Side-chain changes in a nanobody designed against a PD(D/E)XK endonuclease domain

The site posed a problem of mixed chemistry. Its strands and helices presented nonpolar side chains interspersed with serines and histidines, while nearby loops carried both positive and negative charges. A binder had to cover the nonpolar surface without leaving polar groups buried and unpaired. The target was a PD(D/E)XK endonuclease domain-containing protein from Pseudomonadota, possibly represented by a single domain, and the binder was a nanobody.

Target sequence: MTSQPLLSGLRLPPVDLPAPAAHDLRHWPNLTSAAVCHHAKQLGAAGEALFDAQTLCFGELSLAVGEFFPFDRLILRAPRPLRVQVKTVTLPSPRGYSVEPRKGYRGSPQGMRRYEDDDFDLLAIVILRESVIAYTADMAPRHHVPLSAITHLRRDPRASFDAALAAIEEAALGSTLPAAPSISAEA

Starting nanobody: QVQLQESGGGLVQAGGSLRLSCAASEHTSSLDGYGWFRQAPGKEREFVAAIISSFGFTYYADSVKGRFTISRDNAKRTQYLQMSSLKPEDTAVYYCAAQEPRLFSLDPSDWDYWGQGTQVTVSS

Folding the sequences together gives this model.
Amino acid sequence: MTSQPLLSGLRLPPVDLPAPAAHDLRHWPNLTSAAVCHHAKQLGAAGEALFDAQTLCFGELSLAVGEFFPFDRLILRAPRPLRVQVKTVTLPSPRGYSVEPRKGYRGSPQGMRRYEDDDFDLLAIVILRESVIAYTADMAPRHHVPLSAITHLRRDPRASFDAALAAIEEAALGSTLPAAPSISAEA
Amino acid sequence: QVQLQESGGGLVQAGGSLRLSCAASEHTSSLDGYGWFRQAPGKEREFVAAIISSFGFTYYADSVKGRFTISRDNAKRTQYLQMSSLKPEDTAVYYCAAQEPRLFSLDPSDWDYWGQGTQVTVSS
């Protein structure tokens, strides 16, 4: 882009804004937990945008799906599309980043719910402040990405994605074996 | 209660190869870190290799990089250590271990479950 100077003589009056709330995003990436909680939807959208950008670089195409689905993206692949849940984490703990894919409102009548194993195929954990993503097909109730893994994710961003795809393929081969009561289910 | 059992240890000539296996008696959804440590006579137990199976992240001690490969088969609840280009200094009792994912660490004191050990002896 060619550099263009600001328009000569243009002066805008100062804008009198209210004092920033305790949830000020202007300190990105060094945010308080209050700021992260207050802007969770915006930061989640940023995480999904990073997912889209990275998987495009992997050569993958995906569709965003509506909020009523138990997943966020559908990666268009043979033999069938992959359902992807995208979870954004921003604040580290001393040893890394923790994710519980089935977080819910703890005080609600139903409490916290675990996603079902058949709700999605792939979990993408976006570590937003580091601009890296860890992928897994493991449907454990909690995942932890150690700080030592950030370097691995940056140097080889598709390694965990490829490992997750291999695990999905391996599980699919197991599921094509005939069940004891059904012969017609043979693959 | 998870119990770990190593197999595949033995005597091998320098330059040779050996594959260690470690099977778990039962699977829990909380286990994700799997590893191998070793202890030579008169020395403290030292880290050899580890894998975080949910992501495929692998870690190796500098002394074994390029020669050893860790892998995990979750369906069989078994982790493997493929050892190649073995040297006499690789002689030790090899222990498999597993750890809860909340605090991944290479420090032996942070690992929750341990096998009984299998002897690997590399002759010159």
């Amino acid at each position: 882009m060619t550099s263009q100077p600001l328009l000569s003589g243009l002066r805008l009056p100062p804008v009198d804004l209210p004092a920033p709330a305790a949830h000020d995003l202007r300190h990105w990436p060094n945010l308080t937990s209050a700021a992260v909680c207050h802007h969770a939807k915006q930061l989640g959208a940023a995480g999904e945008a990073l997912f889209d950008a990275q998987t495009l670089c992997f050569g993958e195409l995906s569709l965003a799906v509506g909020e009523f689905f138990p997943f966020d993206r559908l990666i268009l692949r043979a033999p069938r599309p992959l359902r992807v849940q995208v979870k954004t984490v921003t604040l580290p703990s001393p040893r890394g980043y923790s994710v519980e894919p089935r977080k819910g409102y703890r005080g609600s009548p139903q409490g916290m719910r675990r996603y079902e194993d058949d709700d999605f195929d792939l979990l993408a954990i976006v570590i937003l402040r580091e601009s890296v993503i860890a992928y897994t097909a493991d449907m454990a109730p909690r995942h932890h990405v150690p700080l030592s893994a950030i370097t691995h994710l940056r140097r080889d961003p598709r390694a965990s994605f490829d490992a997750a795809l291999a695990a999905i393929e391996e599980a699919a081969l197991g599921s094509t074996l005939p069940a004891a009561p059904s012969i017609s289910a043979e693959a | 209660q998870v119990q770990l059992q190593e197999s595949g240890g033995g005597l091998v000539q320098a330059g040779g190869s050996l594959r260690l296996s470690c099977a778990a008696s039962e699977h829990t959804s909380s286990l994700d870190g799997y590893g191998w440590f070793r202890q030579a006579p008169g020395k403290e137990r030292e880290f050899v290799a580890a894998i975080i199976s949910s992501f495929g992240f692998t870690y190796y001690a500098d002394s074994v990089k390029g020669r050893f490969t860790i892998s995990r088969d979750n369906a069989k609840r078994t982790q493997y250590l493929q050892m190649s280009s073995l040297k006499p200094e690789d002689t030790a009792v090899y222990y498999c271990a597993a750890q809860e994912p909340r605090l991944f660490s290479l420090d032996p004191s942070d690992w929750d479950y341990w096998g009984q050990g299998t002897q690997v002896t590399v002759s010159s």

All structures and outcomes here were computed, and reflect how a structure prediction model saw the interface rather than any laboratory measurement. Residues were numbered sequentially along each chain, not by an antibody scheme.

In the starting complex, the binder's CDR2 supplied most of the contacts, with F55 lying across target strand residues I125, A134, Y135, T136, H143 and V145. From CDR3, D110 formed a salt bridge with target R95. Binder D32 and D73 sat near like charges, target D138 and E170 respectively. Each mutant was made from, and compared with, the best design up to that point, called the template.

Mutant 1. Y59N, in CDR2, weakened predicted binding. The tyrosine had formed a hydrogen bond with S148 in a target helix, whereas the mutant could not be placed on the target with confidence. Asparagine can also form hydrogen bonds, but it probably lacked the reach and the broad surface of the aromatic ring.

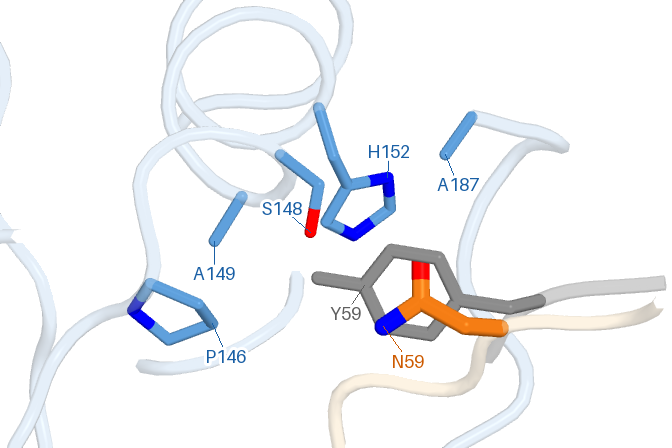
Y59N near target P146, S148, A149 and H152, with the old side chain in gray, the new one in orange and target residues in blue. Only one of the repeated predictions is pictured each time, with dashes for its possible hydrogen bonds; the description keeps to bonds found in a majority of the models.

Mutant 2. With I52G, also in CDR2, the nanobody was less likely to bind, by the model. The isoleucine had rested against target P146, and no reliable binding mode emerged without it. Glycine removed a nonpolar partner for the proline ring and may also have loosened the loop.

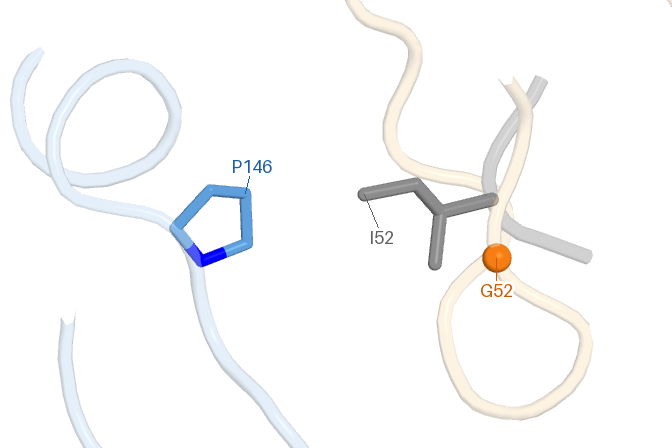
I52G beside target P146.

Mutant 3. Predicted binding was weaker for Y59L. Leucine kept some hydrophobic bulk but had no hydroxyl for the hydrogen bond to target S148, and the modelled complex became uncertain. Taken with the asparagine result, this suggested that neither polarity nor nonpolar bulk alone could replace tyrosine.

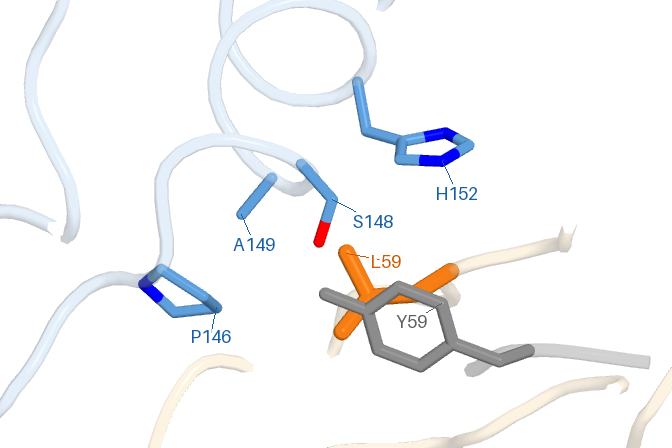
Y59L with target P146, S148, A149 and H152.

Mutant 4. The CDR2 mutation S54N made binding less likely, by the model. The serine had hydrogen-bonded to target T136 through a backbone contact and lain against D138, but the mutant had no dependable placement. The larger amide may have crowded this close approach to the target strand.

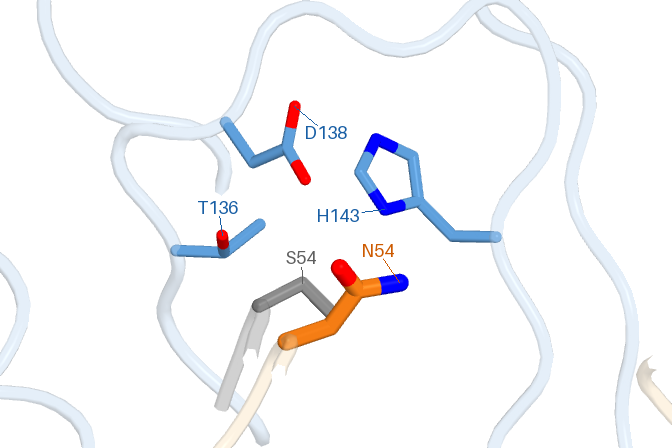
S54N among target T136, D138 and H143.

Mutant 5. I52Y gave weaker predicted binding. In place of the isoleucine's contact with target P146, there was no well-defined complex to inspect. Since both glycine and tyrosine had failed to preserve the pose, the space beside the proline appeared to suit a medium-sized aliphatic group. The starting design remained the template.

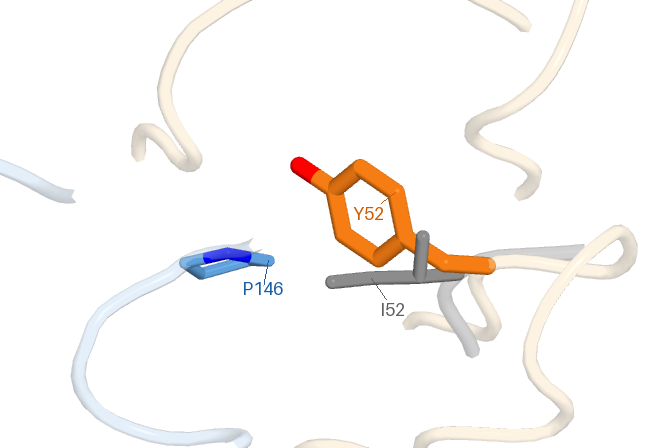
I52Y next to target P146.

Mutant 6. R102E, in CDR3, made predicted binding much stronger. The arginine had only grazed target H144, whereas the glutamate settled against that histidine and formed a salt bridge with target R142. Reversing the charge plausibly turned repulsion near R142 into attraction. Elsewhere, binder Y59 gained contact with target H152, and binder L103 drew back from target R95. This mutant became the template.

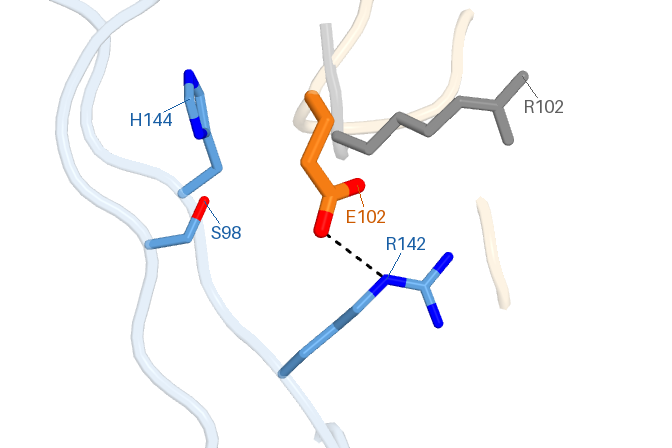
R102E with target S98, R142 and H144.

Mutant 7. The CDR2 mutant S53W was much less likely to bind, by the model. The serine had made no consistent target contact, and the tryptophan merely brushed D138. Meanwhile, binder F55 lost its contact with target H143, and Y59 no longer lay against S148. On this template, the large ring may have disturbed its neighbors while adding little of its own.

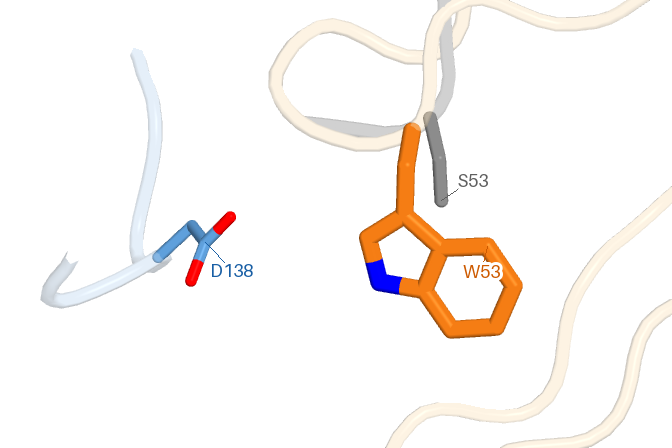
S53W near target D138.

Mutant 8. Predicted binding became much stronger with F57L, in CDR2. The phenylalanine had contacted A149 and L153 on the target's helical surface, and the leucine kept both while adding H152, A159 and S160. The smaller, branched side chain apparently nested there better than a flat ring. Binder Y59 exchanged its earlier hydrogen bond to S148 for bonds to the backbone of S148 and A149, although F55 gave up contact with H143. The template now carried both R102E and F57L.

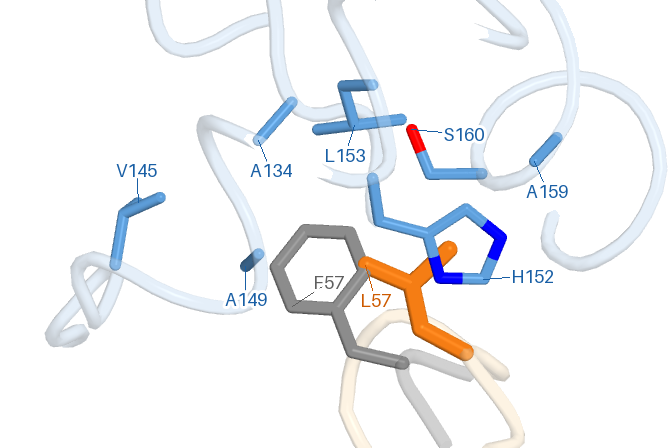
F57L among target A149, H152, L153, A159 and S160.

Mutant 9. F104L, in CDR3, left predicted binding much weaker. The phenylalanine had lain against target P146, but the leucine only skimmed P146 and S148. Binder I52 gained contact with A149, while the salt bridge from binder D110 to target R95 disappeared. Aromatic faces pair well with proline rings, which may explain why the same substitution that helped at position 57 was costly here.

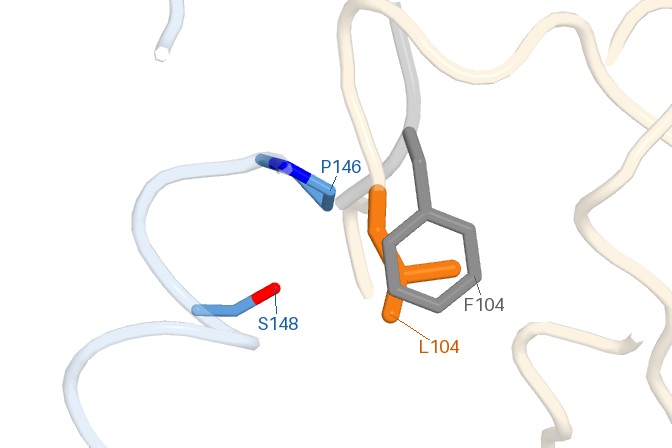
F104L beside target P146 and S148.

Mutant 10. For P101A, in CDR3, predicted binding was essentially unchanged. The proline had sat against target H144, and the alanine made only marginal contact with it. Neither that packing nor the proline's rigidity seemed critical, perhaps because the adjacent E102 also met H144. The template kept its proline.

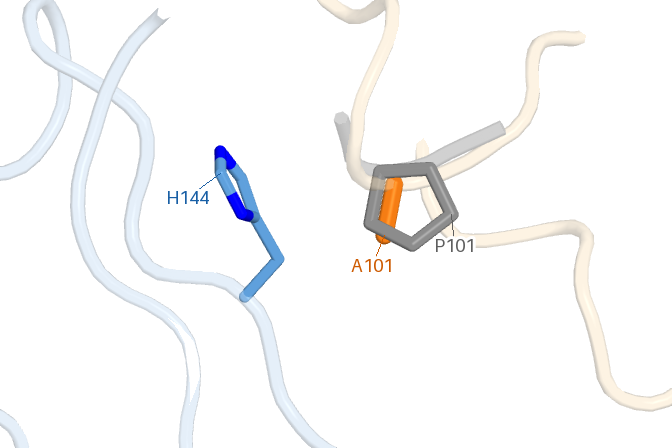
P101A next to target H144.

Mutant 11. S53W, repeated on the template that now contained L57, was about as likely to bind as that template, by the model. Neither serine nor tryptophan held a consistent target contact. The nanobody shifted on the target, bringing framework D73 near the like-charged target E170 and breaking the D110 salt bridge to R95. The contacts did not explain why the earlier penalty vanished, though the shift may have made room for the ring. The mutation was not retained.

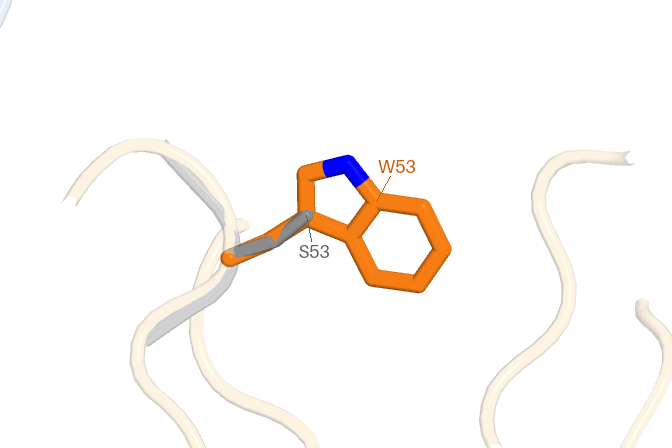
S53W, with no target residue close enough to be drawn.

Mutant 12. I52L made no appreciable difference to predicted binding. Leucine rested on target P146 as isoleucine had. Set against the glycine and tyrosine mutants, this suggested that size and aliphatic character mattered more than the position of the branch. Isoleucine stayed in the template.

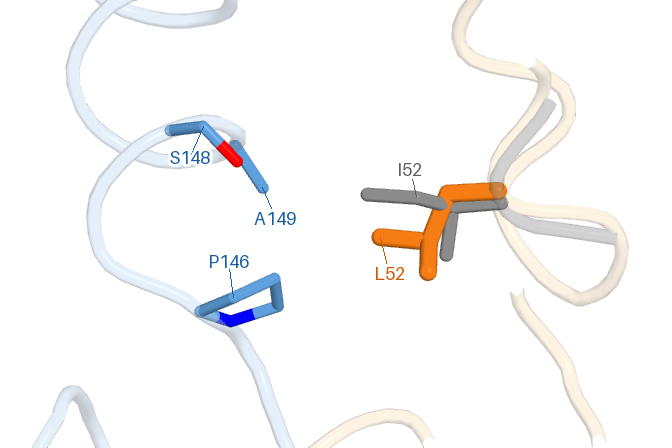
I52L with target P146, S148 and A149.

Mutant 13. With Y59D, binding was much less likely, by the model. The tyrosine had hydrogen-bonded to the backbone of target S148 and A149 while lying against S148 and H152. Aspartate engaged only H152, through packing and a hydrogen bond, and binder L57 lost contact with A149 and H152. Other changes looked favorable: E102 met target R95, F104 gained a backbone hydrogen bond with S148, and D32 moved away from D138. They did not compensate, presumably because the short side chain could neither reach the helix backbone nor support L57.

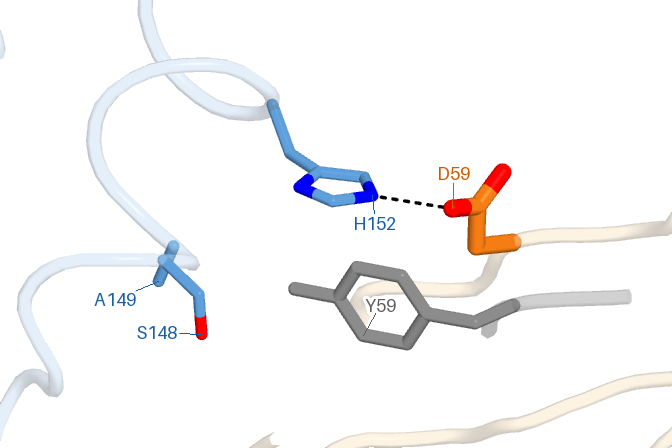
Y59D near target S148, A149 and H152.

Mutant 14. G56I, in CDR2, greatly weakened predicted binding. The glycine had been at the edge of contact with target A163, and the isoleucine pressed against it, while binder L103 regained contact with R95. However, the neighboring L57 lost A149, A159 and S160. The added bulk, or the loss of glycine's backbone freedom, probably lifted the leucine from its seat.

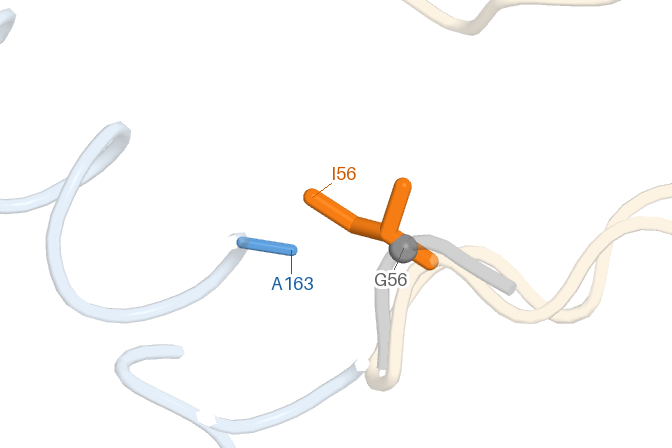
G56I beside target A163.

Mutant 15. Predicted binding was much weaker for L57M. Methionine retained the leucine's contacts with target A149, H152 and L153, but not those with A159 and S160. The hydrogen bond from Y59 to the S148 backbone and the D110 salt bridge to R95 were also lost. Hydrophobicity alone thus seemed insufficient, since the unbranched methionine, like the earlier phenylalanine, covered only part of the patch.

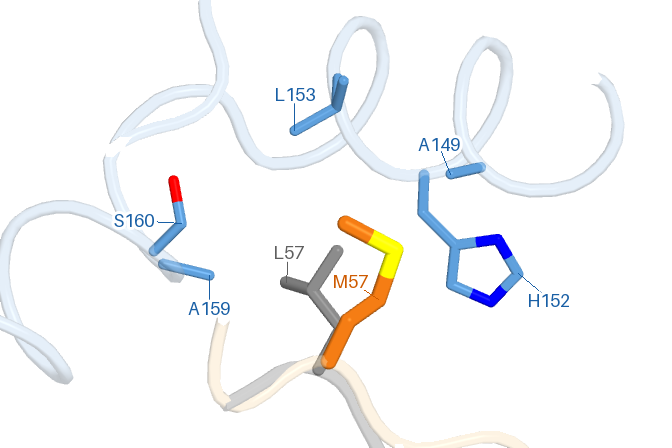
L57M among target A149, H152, L153, A159 and S160.

Mutant 16. L57H was far less likely to bind, by the model. Whereas the leucine had spanned the target helices from A149 to S160, the histidine mutant yielded no trustworthy arrangement of the complex. A flat, polar ring was probably a poor match in both shape and chemistry for this largely nonpolar surface.

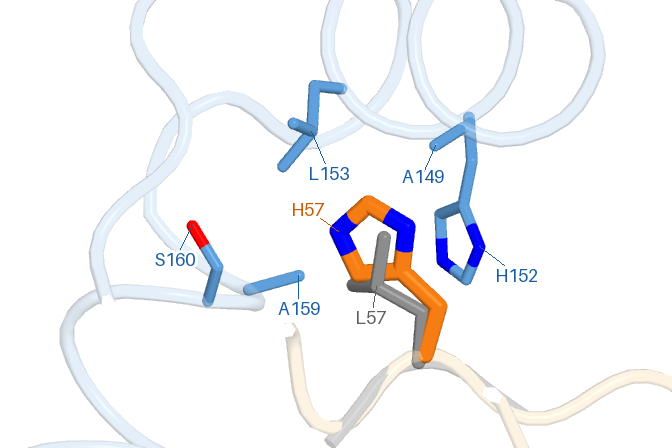
L57H, laid onto the earlier design's pose, with target A149, H152, L153, A159 and S160.

Mutant 17. The CDR3 mutation L103G left predicted binding at about the same level. Leucine and glycine each made only glancing contact with target R95, so removing the side chain apparently cost little. The template was unchanged.

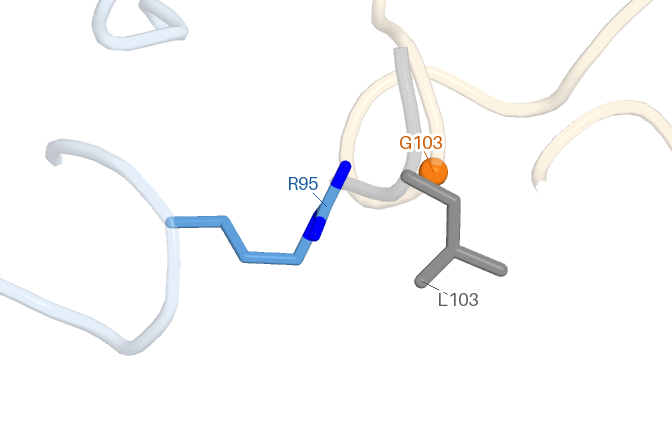
L103G near target R95.

Mutant 18. Y59H resulted in much weaker predicted binding. Histidine lost the tyrosine's hydrogen bonds to the backbone of target S148 and A149 and kept only a faint contact with H152. Binder L57 also lost A149 and A159, and P101 lost H144. Although aromatic and polar, histidine was probably too short to stand in for a ring tipped with a hydroxyl.

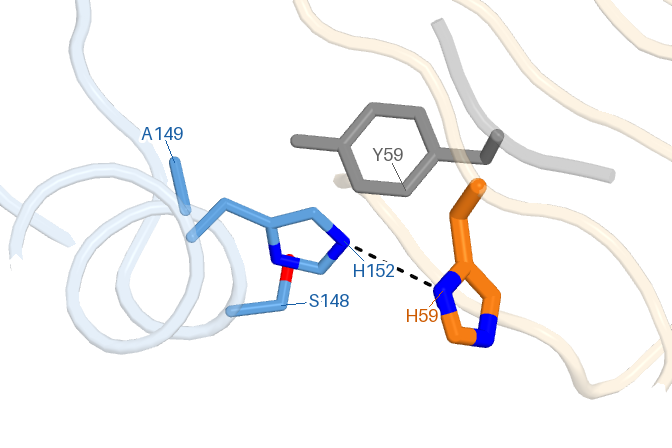
Y59H with target S148, A149 and H152.

The best design overall was mutant 8, which combined R102E and F57L. Its predicted binding was much stronger than that of the starting nanobody, and its interface was modelled with confidence.

Final nanobody: QVQLQESGGGLVQAGGSLRLSCAASEHTSSLDGYGWFRQAPGKEREFVAAIISSFGLTYYADSVKGRFTISRDNAKRTQYLQMSSLKPEDTAVYYCAAQEPELFSLDPSDWDYWGQGTQVTVSS

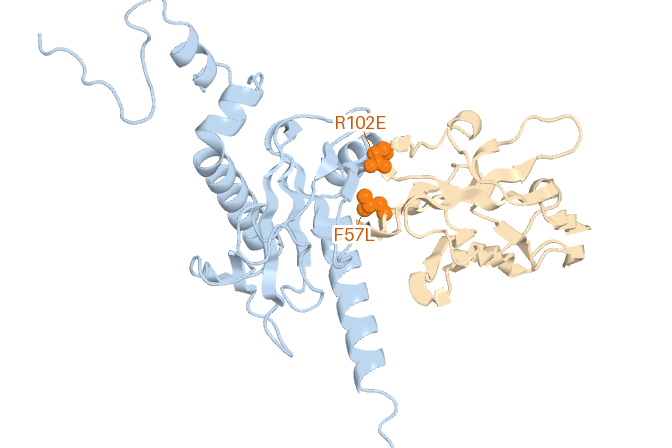
The final complex, with the target in pale blue, the binder in pale orange and the side chains that differ from the start as orange spheres.

Against this target, the predictions favored a closely fitted CDR2. Binder position 57 was best served by leucine, which reached across target A149, H152, L153, A159 and S160. Position 59 called for tyrosine, whose length, ring and hydroxyl suited the helix at S148 and A149. Target P146 was best covered by a medium aliphatic residue at position 52 together with phenylalanine at 104. Position 102 favored glutamate over arginine near target R142 and H144, although only the H144 contact persisted in the final model, leaving the salt bridge's contribution uncertain. Binder F55, on the target's strands, and D110, paired with R95, belonged to the final interface but were never mutated.

The predictions disfavored enlarging S54 or G56, placing methionine or a ring at 57, and shortening the side chain at 59. Tryptophan at 53 was neutral at best, whereas positions 101 and 103 tolerated smaller residues. Above all, they argued against gaining a local contact at the expense of the fit of L57 and Y59 against the target helices.